The nanobody covered a patch of loops, flanked by stretches of helix and strand, on a bacterial thioredoxin-like fold domain-containing protein. The surface offered two phenylalanines, a few polar side chains and some exposed backbone.

Target sequence: MKILVMGPGCPKCEQAEKTVRDAVAEAGIAADIEKVKDFQEIAKYGVFSTPAVVIDGEVKVVGKAPSKKDVLGWLK

Starting nanobody: QVQLQESGGGLVQPGSSLRLSCAASGFTDDDDPMHWVRQAPGKGPEWVSIIEDDGDYTNYATSVKGRFSISRDNPSKTLYLQMNSLRPEDSAVYYCARPDPENRKRQKTPLDMGYRGQGTQVTVSS

Predicted starting complex, target first:
Amino acid sequence: MKILVMGPGCPKCEQAEKTVRDAVAEAGIAADIEKVKDFQEIAKYGVFSTPAVVIDGEVKVVGKAPSKKDVLGWLK
Amino acid sequence: QVQLQESGGGLVQPGSSLRLSCAASGFTDDDDPMHWVRQAPGKGPEWVSIIEDDGDYTNYATSVKGRFSISRDNPSKTLYLQMNSLRPEDSAVYYCARPDPENRKRQKTPLDMGYRGQGTQVTVSS
Repeated sequence: MKILVMGPGCPKCEQAEKTVRDAVAEAGIAADIEKVKDFQEIAKYGVFSTPAVVIDGEVKVVGKAPSKKDVLGWLK
Repeated sequence: QVQLQESGGGLVQPGSSLRLSCAASGFTDDDDPMHWVRQAPGKGPEWVSIIEDDGDYTNYATSVKGRFSISRDNPSKTLYLQMNSLRPEDSAVYYCARPDPENRKRQKTPLDMGYRGQGTQVTVSS
């Protein structure tokens, strides 16, 4: 499972990364979590607002930090 | 009422410089990033540049990196694009754009990004 947390380092982007890492740890799954800061790469996903979360190539949220409940639901 | 208005376009020769401006009105905060997007005749829209709300982060499409510079002045609510070493392939309508925080999905094109102005034409021709 590949998870991208997108954002150039704003406070909500940092919150989103922490929430994703906490949810992955709670779910006990193996996931590769990568932070994407370069907006040239972010824009290729059709994302123009951050934070954003992408799981296995599917955009899950744009423009807000997700809740841990949301992330756990995406991890199944 | 939110409005974005671009200005500063024109007809110039290759190698020239232009500075585009984008006047924002009706926004109650400065928290959103601002973007430049362009569309050449008969082509799809192209994302050009971003600047974050505080100006600490900027980035550019590969096609303009090193030639274009984005800036903003938050007190005057104005976004700028300094375009140097212009080429004929830079000819396009240029739009400033701002995400809509209530539109929380992947956008199909950069021109679908929440808010944008009506555009300013830049033509680079000898």

Every structure and outcome here was computed, and none was measured. At each step, a script made substitutions in the incumbent, the best design so far. Numbering is sequential along each chain, with no antibody scheme, and residues belong to the binder unless marked as the target's.

## Step 1: E52S, Q107P, T109N

In the binder's CDR3 loop, Q107 made a backbone-to-backbone hydrogen bond with target G46 and rested against target F48, which T109 grazed. E52 in CDR2 brushed target P8 and T50. With E52S, Q107P and T109N in place, the binder was predicted to fall far short of the incumbent. No reliable complex emerged. Proline lacks an amide hydrogen and restricts the backbone, so it may have disrupted the pairing, although it was not tested alone.

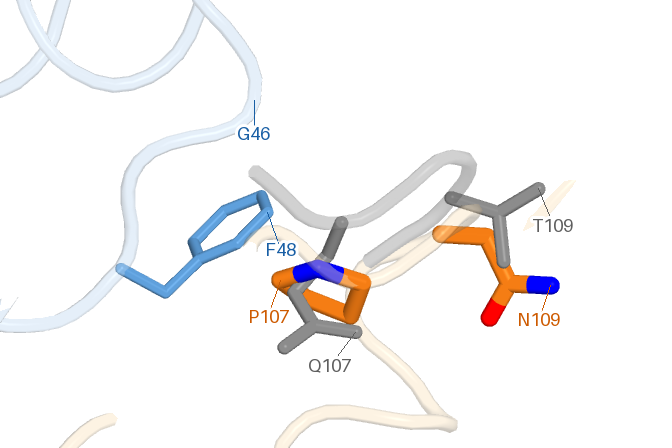
Q107P and T109N near target G46 and F48, with old side chains in gray, new ones in orange and target residues in blue. Each close-up shows one of several predicted models, with close polar atoms joined by dashes; only those that persist from model to model count as bonds in the text.

## Step 2: I50V, Q107T

I50 in CDR2 lay against target F39, while Q107 touched target G46 and F48. By the model's reckoning, the I50V and Q107T variant was a stronger binder, and it became the incumbent. Valine still reached target F39, and threonine kept the backbone bond but left target F48. These contacts did not explain the gain.

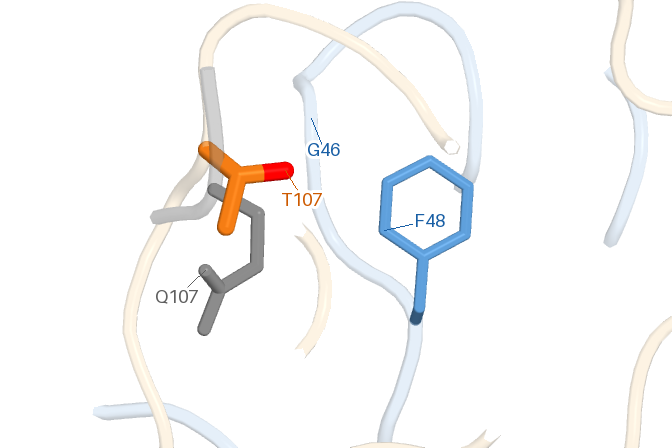
Q107T beside target G46 and F48.

## Step 3: P99D

P99 in CDR3 sat against target F48 and S49. Consider P99D, which worsened predicted binding. Aspartate kept contact with target F48 and hydrogen-bonded to target S49, but D32 lost its own bond to that serine and R104 left target G63. The new bond apparently displaced an existing one, and proline's rigidity may have been missed.

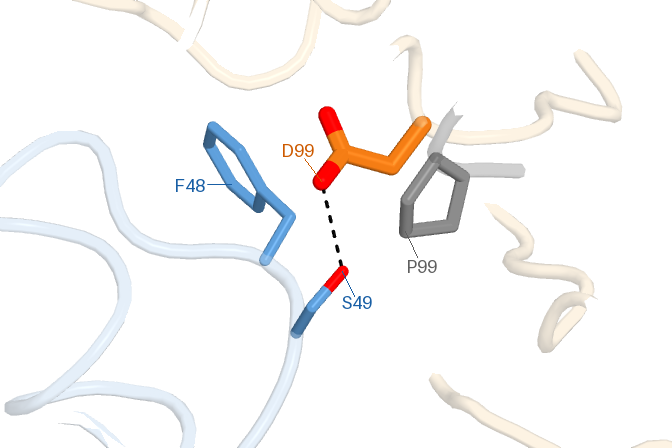
P99D beside target F48 and S49.

## Step 4: P33D, T107P

P33 in CDR1 touched target S49, and T107 held the backbone bond to target G46. With P33D and T107P, computed binding came out far weaker than the incumbent's. The binder could not be placed with confidence, again casting suspicion on proline at 107, though the aspartate may have contributed.

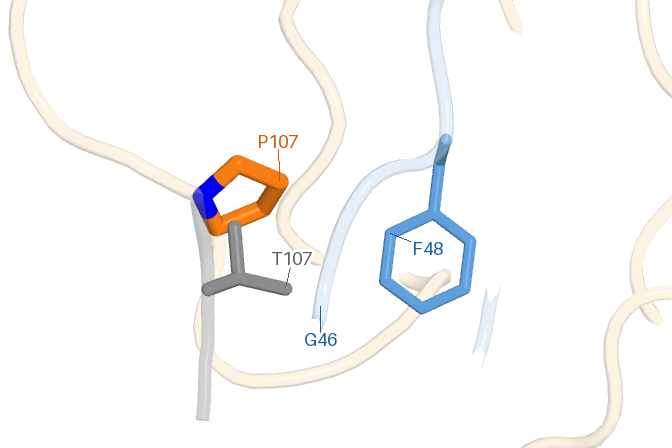
T107P beside target G46 and F48.

## Step 5: H35Y, N59Y, R104F

H35 in CDR1 touched target F39 and F48 and hydrogen-bonded to the latter's backbone. N59 in CDR2 bonded to target D38, and R104 in CDR3 lay on target V62 and G63. Introducing H35Y, N59Y and R104F sharply decreased predicted affinity and left no trustworthy pose. Tyrosine may have been too large for the histidine's site, but any of the three could have been responsible.

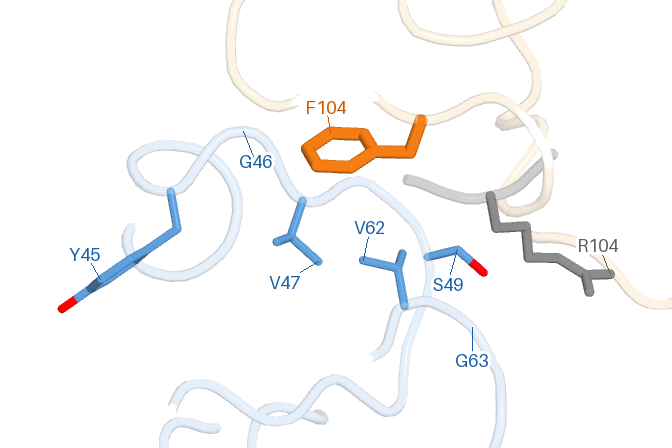
R104F, laid onto the earlier design's pose, near target S49, V62 and G63.

## Step 6: P99S, R104Y, R106P

P99 touched target F48 and S49, and R104 target V62 and G63. R106, also in CDR3, bonded to the backbone of target Y45 and contacted target G46 and V59. With P99S, R104Y and R106P in place, the modelled binder underperformed the incumbent. Serine kept only target F48, tyrosine met target V59 and V62, and proline made no lasting contact. A new bond from E52 to target T50 apparently could not offset the looser CDR3.

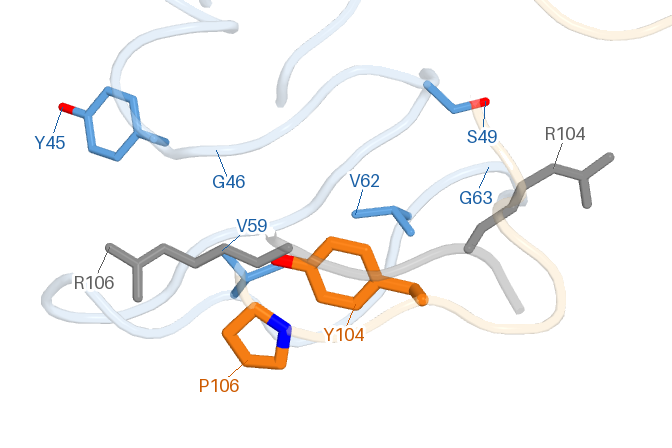
R104Y and R106P near target Y45, G46, V59, V62 and G63.

## Step 7: Y57P, P110M

Y57 in CDR2 leaned on target P8 and F39 and bonded to the backbone of target K37 and F39. P110 in CDR3 touched target F48. The model judged the Y57P and P110M variant a weaker binder than the incumbent. Methionine preserved its predecessor's contact, but proline retained only target P8, and N59 shifted from target D38 to target F39. Losing tyrosine's combination of packing and hydrogen bonding was the likelier cost.

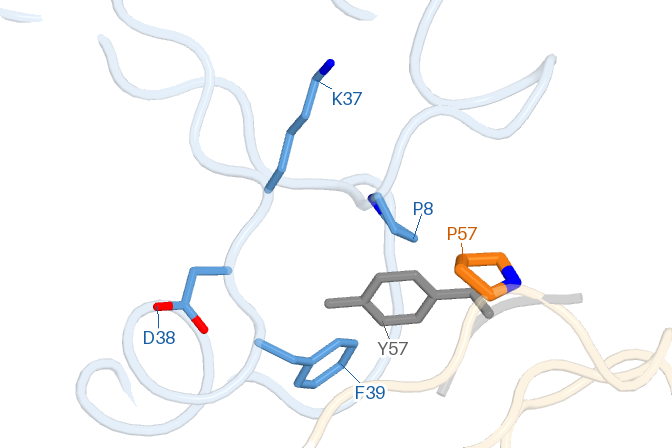
Y57P beside target P8, K37, D38 and F39.

## Step 8: E52M

E52 only skimmed target P8, F39 and T50. Take E52M, which improved predicted binding and was carried forward. Methionine settled against target P8 and F39. A flexible, nonpolar chain probably suited these two hydrophobic rings better than a carboxylate, which is costly to pull out of water.

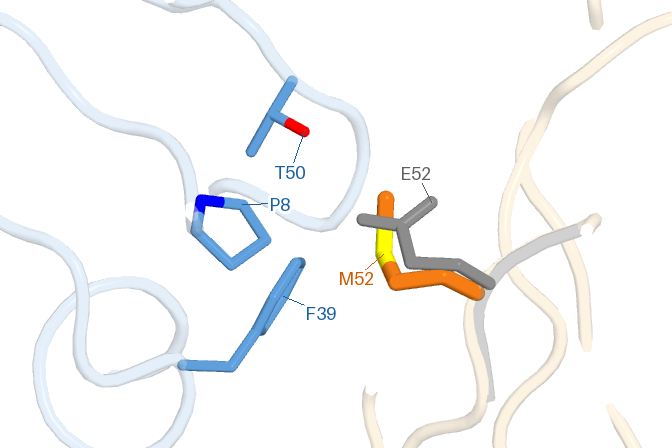
E52M beside target P8, F39 and T50.

## Step 9: H35F, R104Y

H35 bridged target F39 and F48, while R104 covered target V62 and G63. With H35F and R104Y, modelled binding came out far weaker than the incumbent's, with no dependable pose. Phenylalanine cannot supply histidine's side-chain hydrogen bond. Since R104Y had allowed a pose in step 6, position 35 was the stronger suspect.

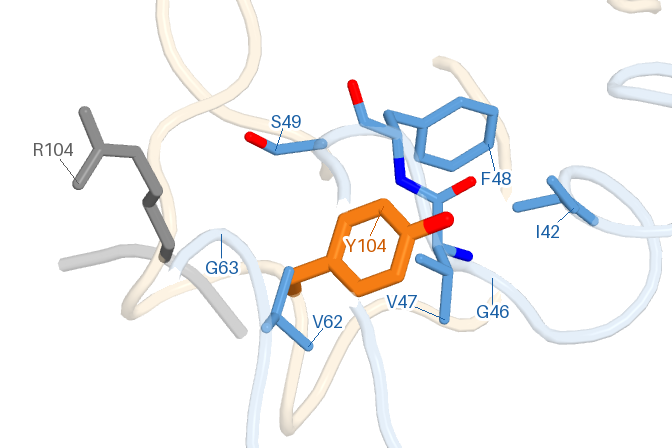
R104Y, laid onto the earlier design's pose, near target F48, V62 and G63.

## Step 10: V50I, T107I

V50 touched target F39, and T107 paired with target G46. Introducing V50I and T107I decreased predicted affinity. Both contacts survived and I107 reached target F48, but framework residue T62 lost its backbone bond to target Q40. Together with step 2, this suggested a preference for less bulk at one or both positions.

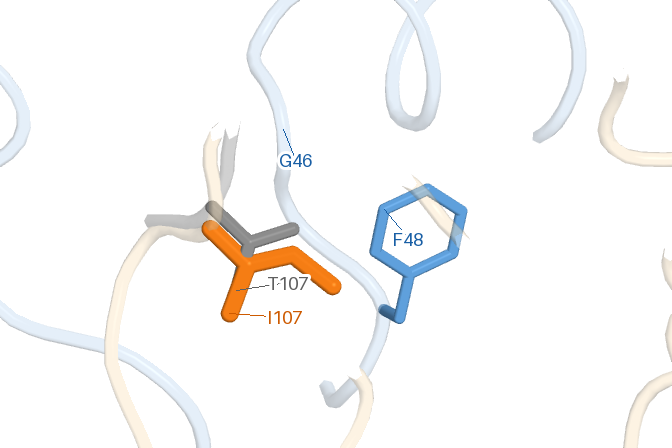
T107I beside target G46 and F48.

## Step 11: D112E

D112 in CDR3 had no persistent contact with the target. With D112E in place, the binder was predicted to roughly match the incumbent, which was retained. Glutamate found no partner either, so lengthening the acid probably changed little.

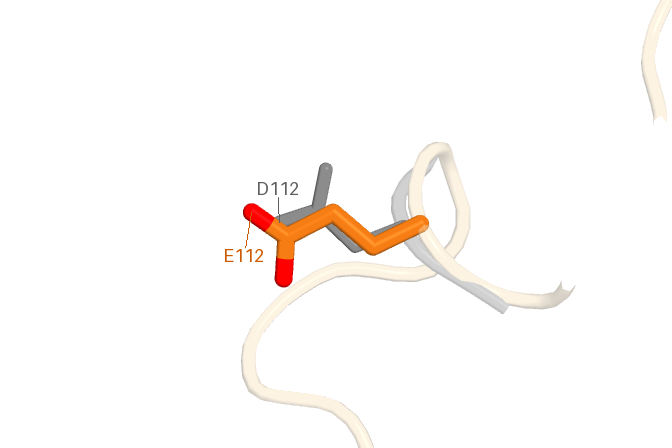
D112E, with no target residue close enough to draw.

## Step 12: D32N, P33L

In CDR1, D32 hydrogen-bonded to target S49 and P33 rested against it. By the model's estimate, the D32N and P33L variant bound more weakly than the incumbent. Leucine touched target F39 and S49, but asparagine made no stable contact, and T62 lost its backbone bond to target Q40. The added packing seemingly did not repay the lost bonds.

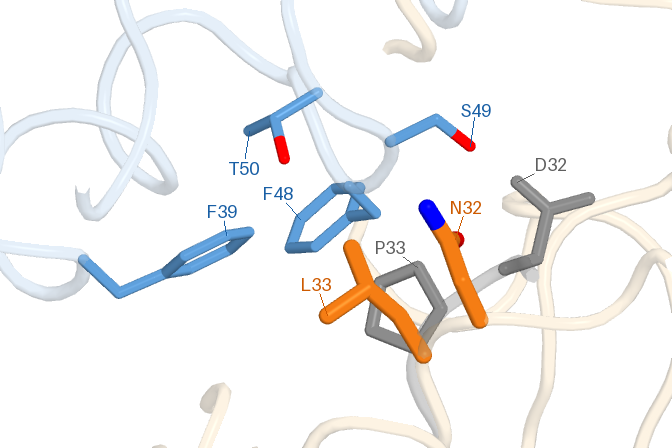
D32N and P33L near target F39, F48, S49 and T50.

## Step 13: M52G, R104K

M52 lay against target P8 and F39, and R104 against target V62 and G63. Consider M52G with R104K, which greatly worsened predicted binding. Glycine lost contact and lysine merely brushed target V59 and V62. D32 and Y57 also lost their hydrogen bonds, although N59 and T107 gained contacts. Removing methionine may have left its neighbours unsupported.

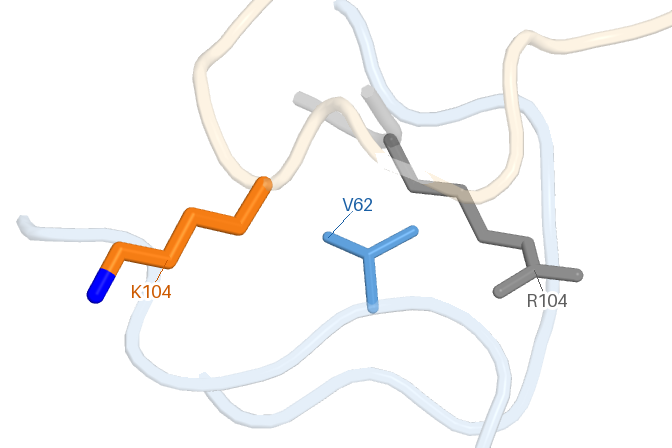
R104K near target V62, with the old binder laid onto the new pose.

## Step 14: M52S, R104P

The same residues, M52 on target P8 and F39 and R104 on target V62 and G63, changed again. With M52S and R104P, computed binding came out far weaker than the incumbent's. Proline kept both of arginine's partners, but serine held none, and D32 and P33 lost target S49. This again hinted that position 52 needed nonpolar bulk, though proline could also have reshaped CDR3.

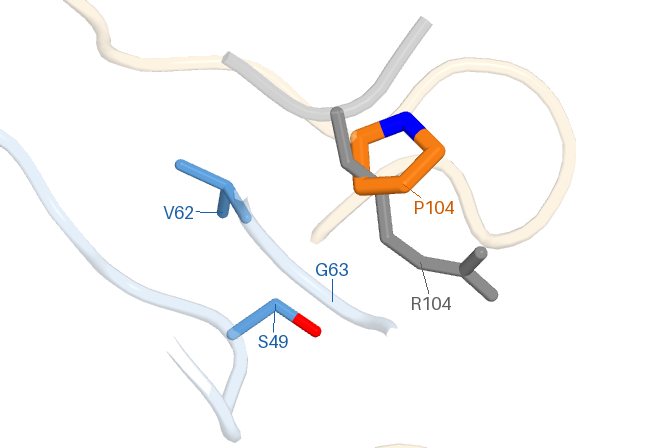
R104P near target S49, V62 and G63.

## Step 15: V50N, Y57K, R106W

V50 touched target F39, Y57 engaged target P8, K37 and F39, and R106 reached target Y45, G46 and V59. Introducing V50N, Y57K and R106W greatly decreased predicted affinity. Asparagine stayed on target F39, lysine scarcely reached target P8, and tryptophan kept only target V59. P33 left target S49, and N59 traded target D38 for target F39. Stripping hydrophobic cover from that phenylalanine plausibly contributed.

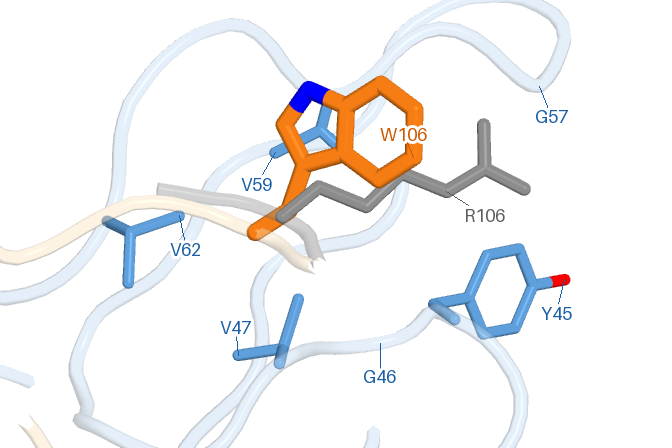
R106W near target Y45, G46 and V59.

## Step 16: D31G, R106D, T109N

D31 in CDR1 formed a salt bridge with target K12, R106 contacted target Y45, G46 and V59, and T109 grazed target F48. With D31G, R106D and T109N in place, the binder was predicted to outbind the incumbent, and replaced it. G31 and N109 made no lasting contact, and D106 kept only target V59. T107 gained target F48 as P99 lost it, and T62 lost its backbone bond to target Q40. These changes, mostly losses, did not explain the improvement.

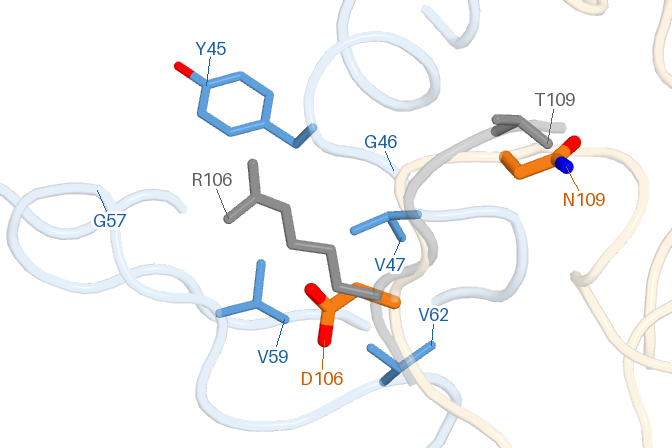
R106D and T109N near target Y45, G46 and V59.

## What the target wanted

The best design came from step 16 and carried D31G, I50V, E52M, R106D, Q107T and T109N. Its predicted binding was far better than the starting nanobody's, with moderate confidence in the interface.

Final nanobody: QVQLQESGGGLVQPGSSLRLSCAASGFTDDGDPMHWVRQAPGKGPEWVSVIMDDGDYTNYATSVKGRFSISRDNPSKTLYLQMNSLRPEDSAVYYCARPDPENRKDTKNPLDMGYRGQGTQVTVSS

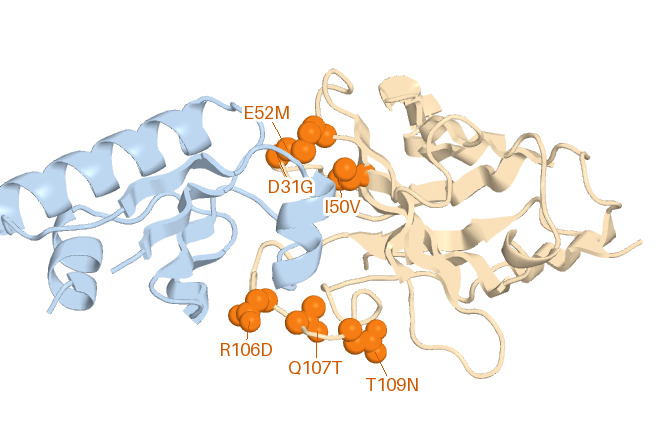
The final complex, with the target in pale blue, the binder in pale orange and side chains that differ from the start as orange spheres.

The predictions favored close packing around target F39 and F48. H35 and framework residue W47 touched both, V50 and Y57 covered the first, and T107, P110 and M113 the second. Nearby, they favored a long nonpolar side chain at 52, which ended up against target P8. Methionine there was the only gain traced to a single substitution.

Around that core, the favored design kept hydrogen bonds from aspartate at 32 to target S49, asparagine at 59 to target D38, and the framework to target Q40. Histidine at 35, tyrosine at 57 and the backbone at 107 held the target's backbone, while proline at 99 and arginine at 104 added packing.

The predictions argued directly against aspartate at 99. On evidence from combined substitutions only, they also argued against proline at 107, larger rings at 35, tiny residues at 52, and replacing D32, P33, Y57 or R104.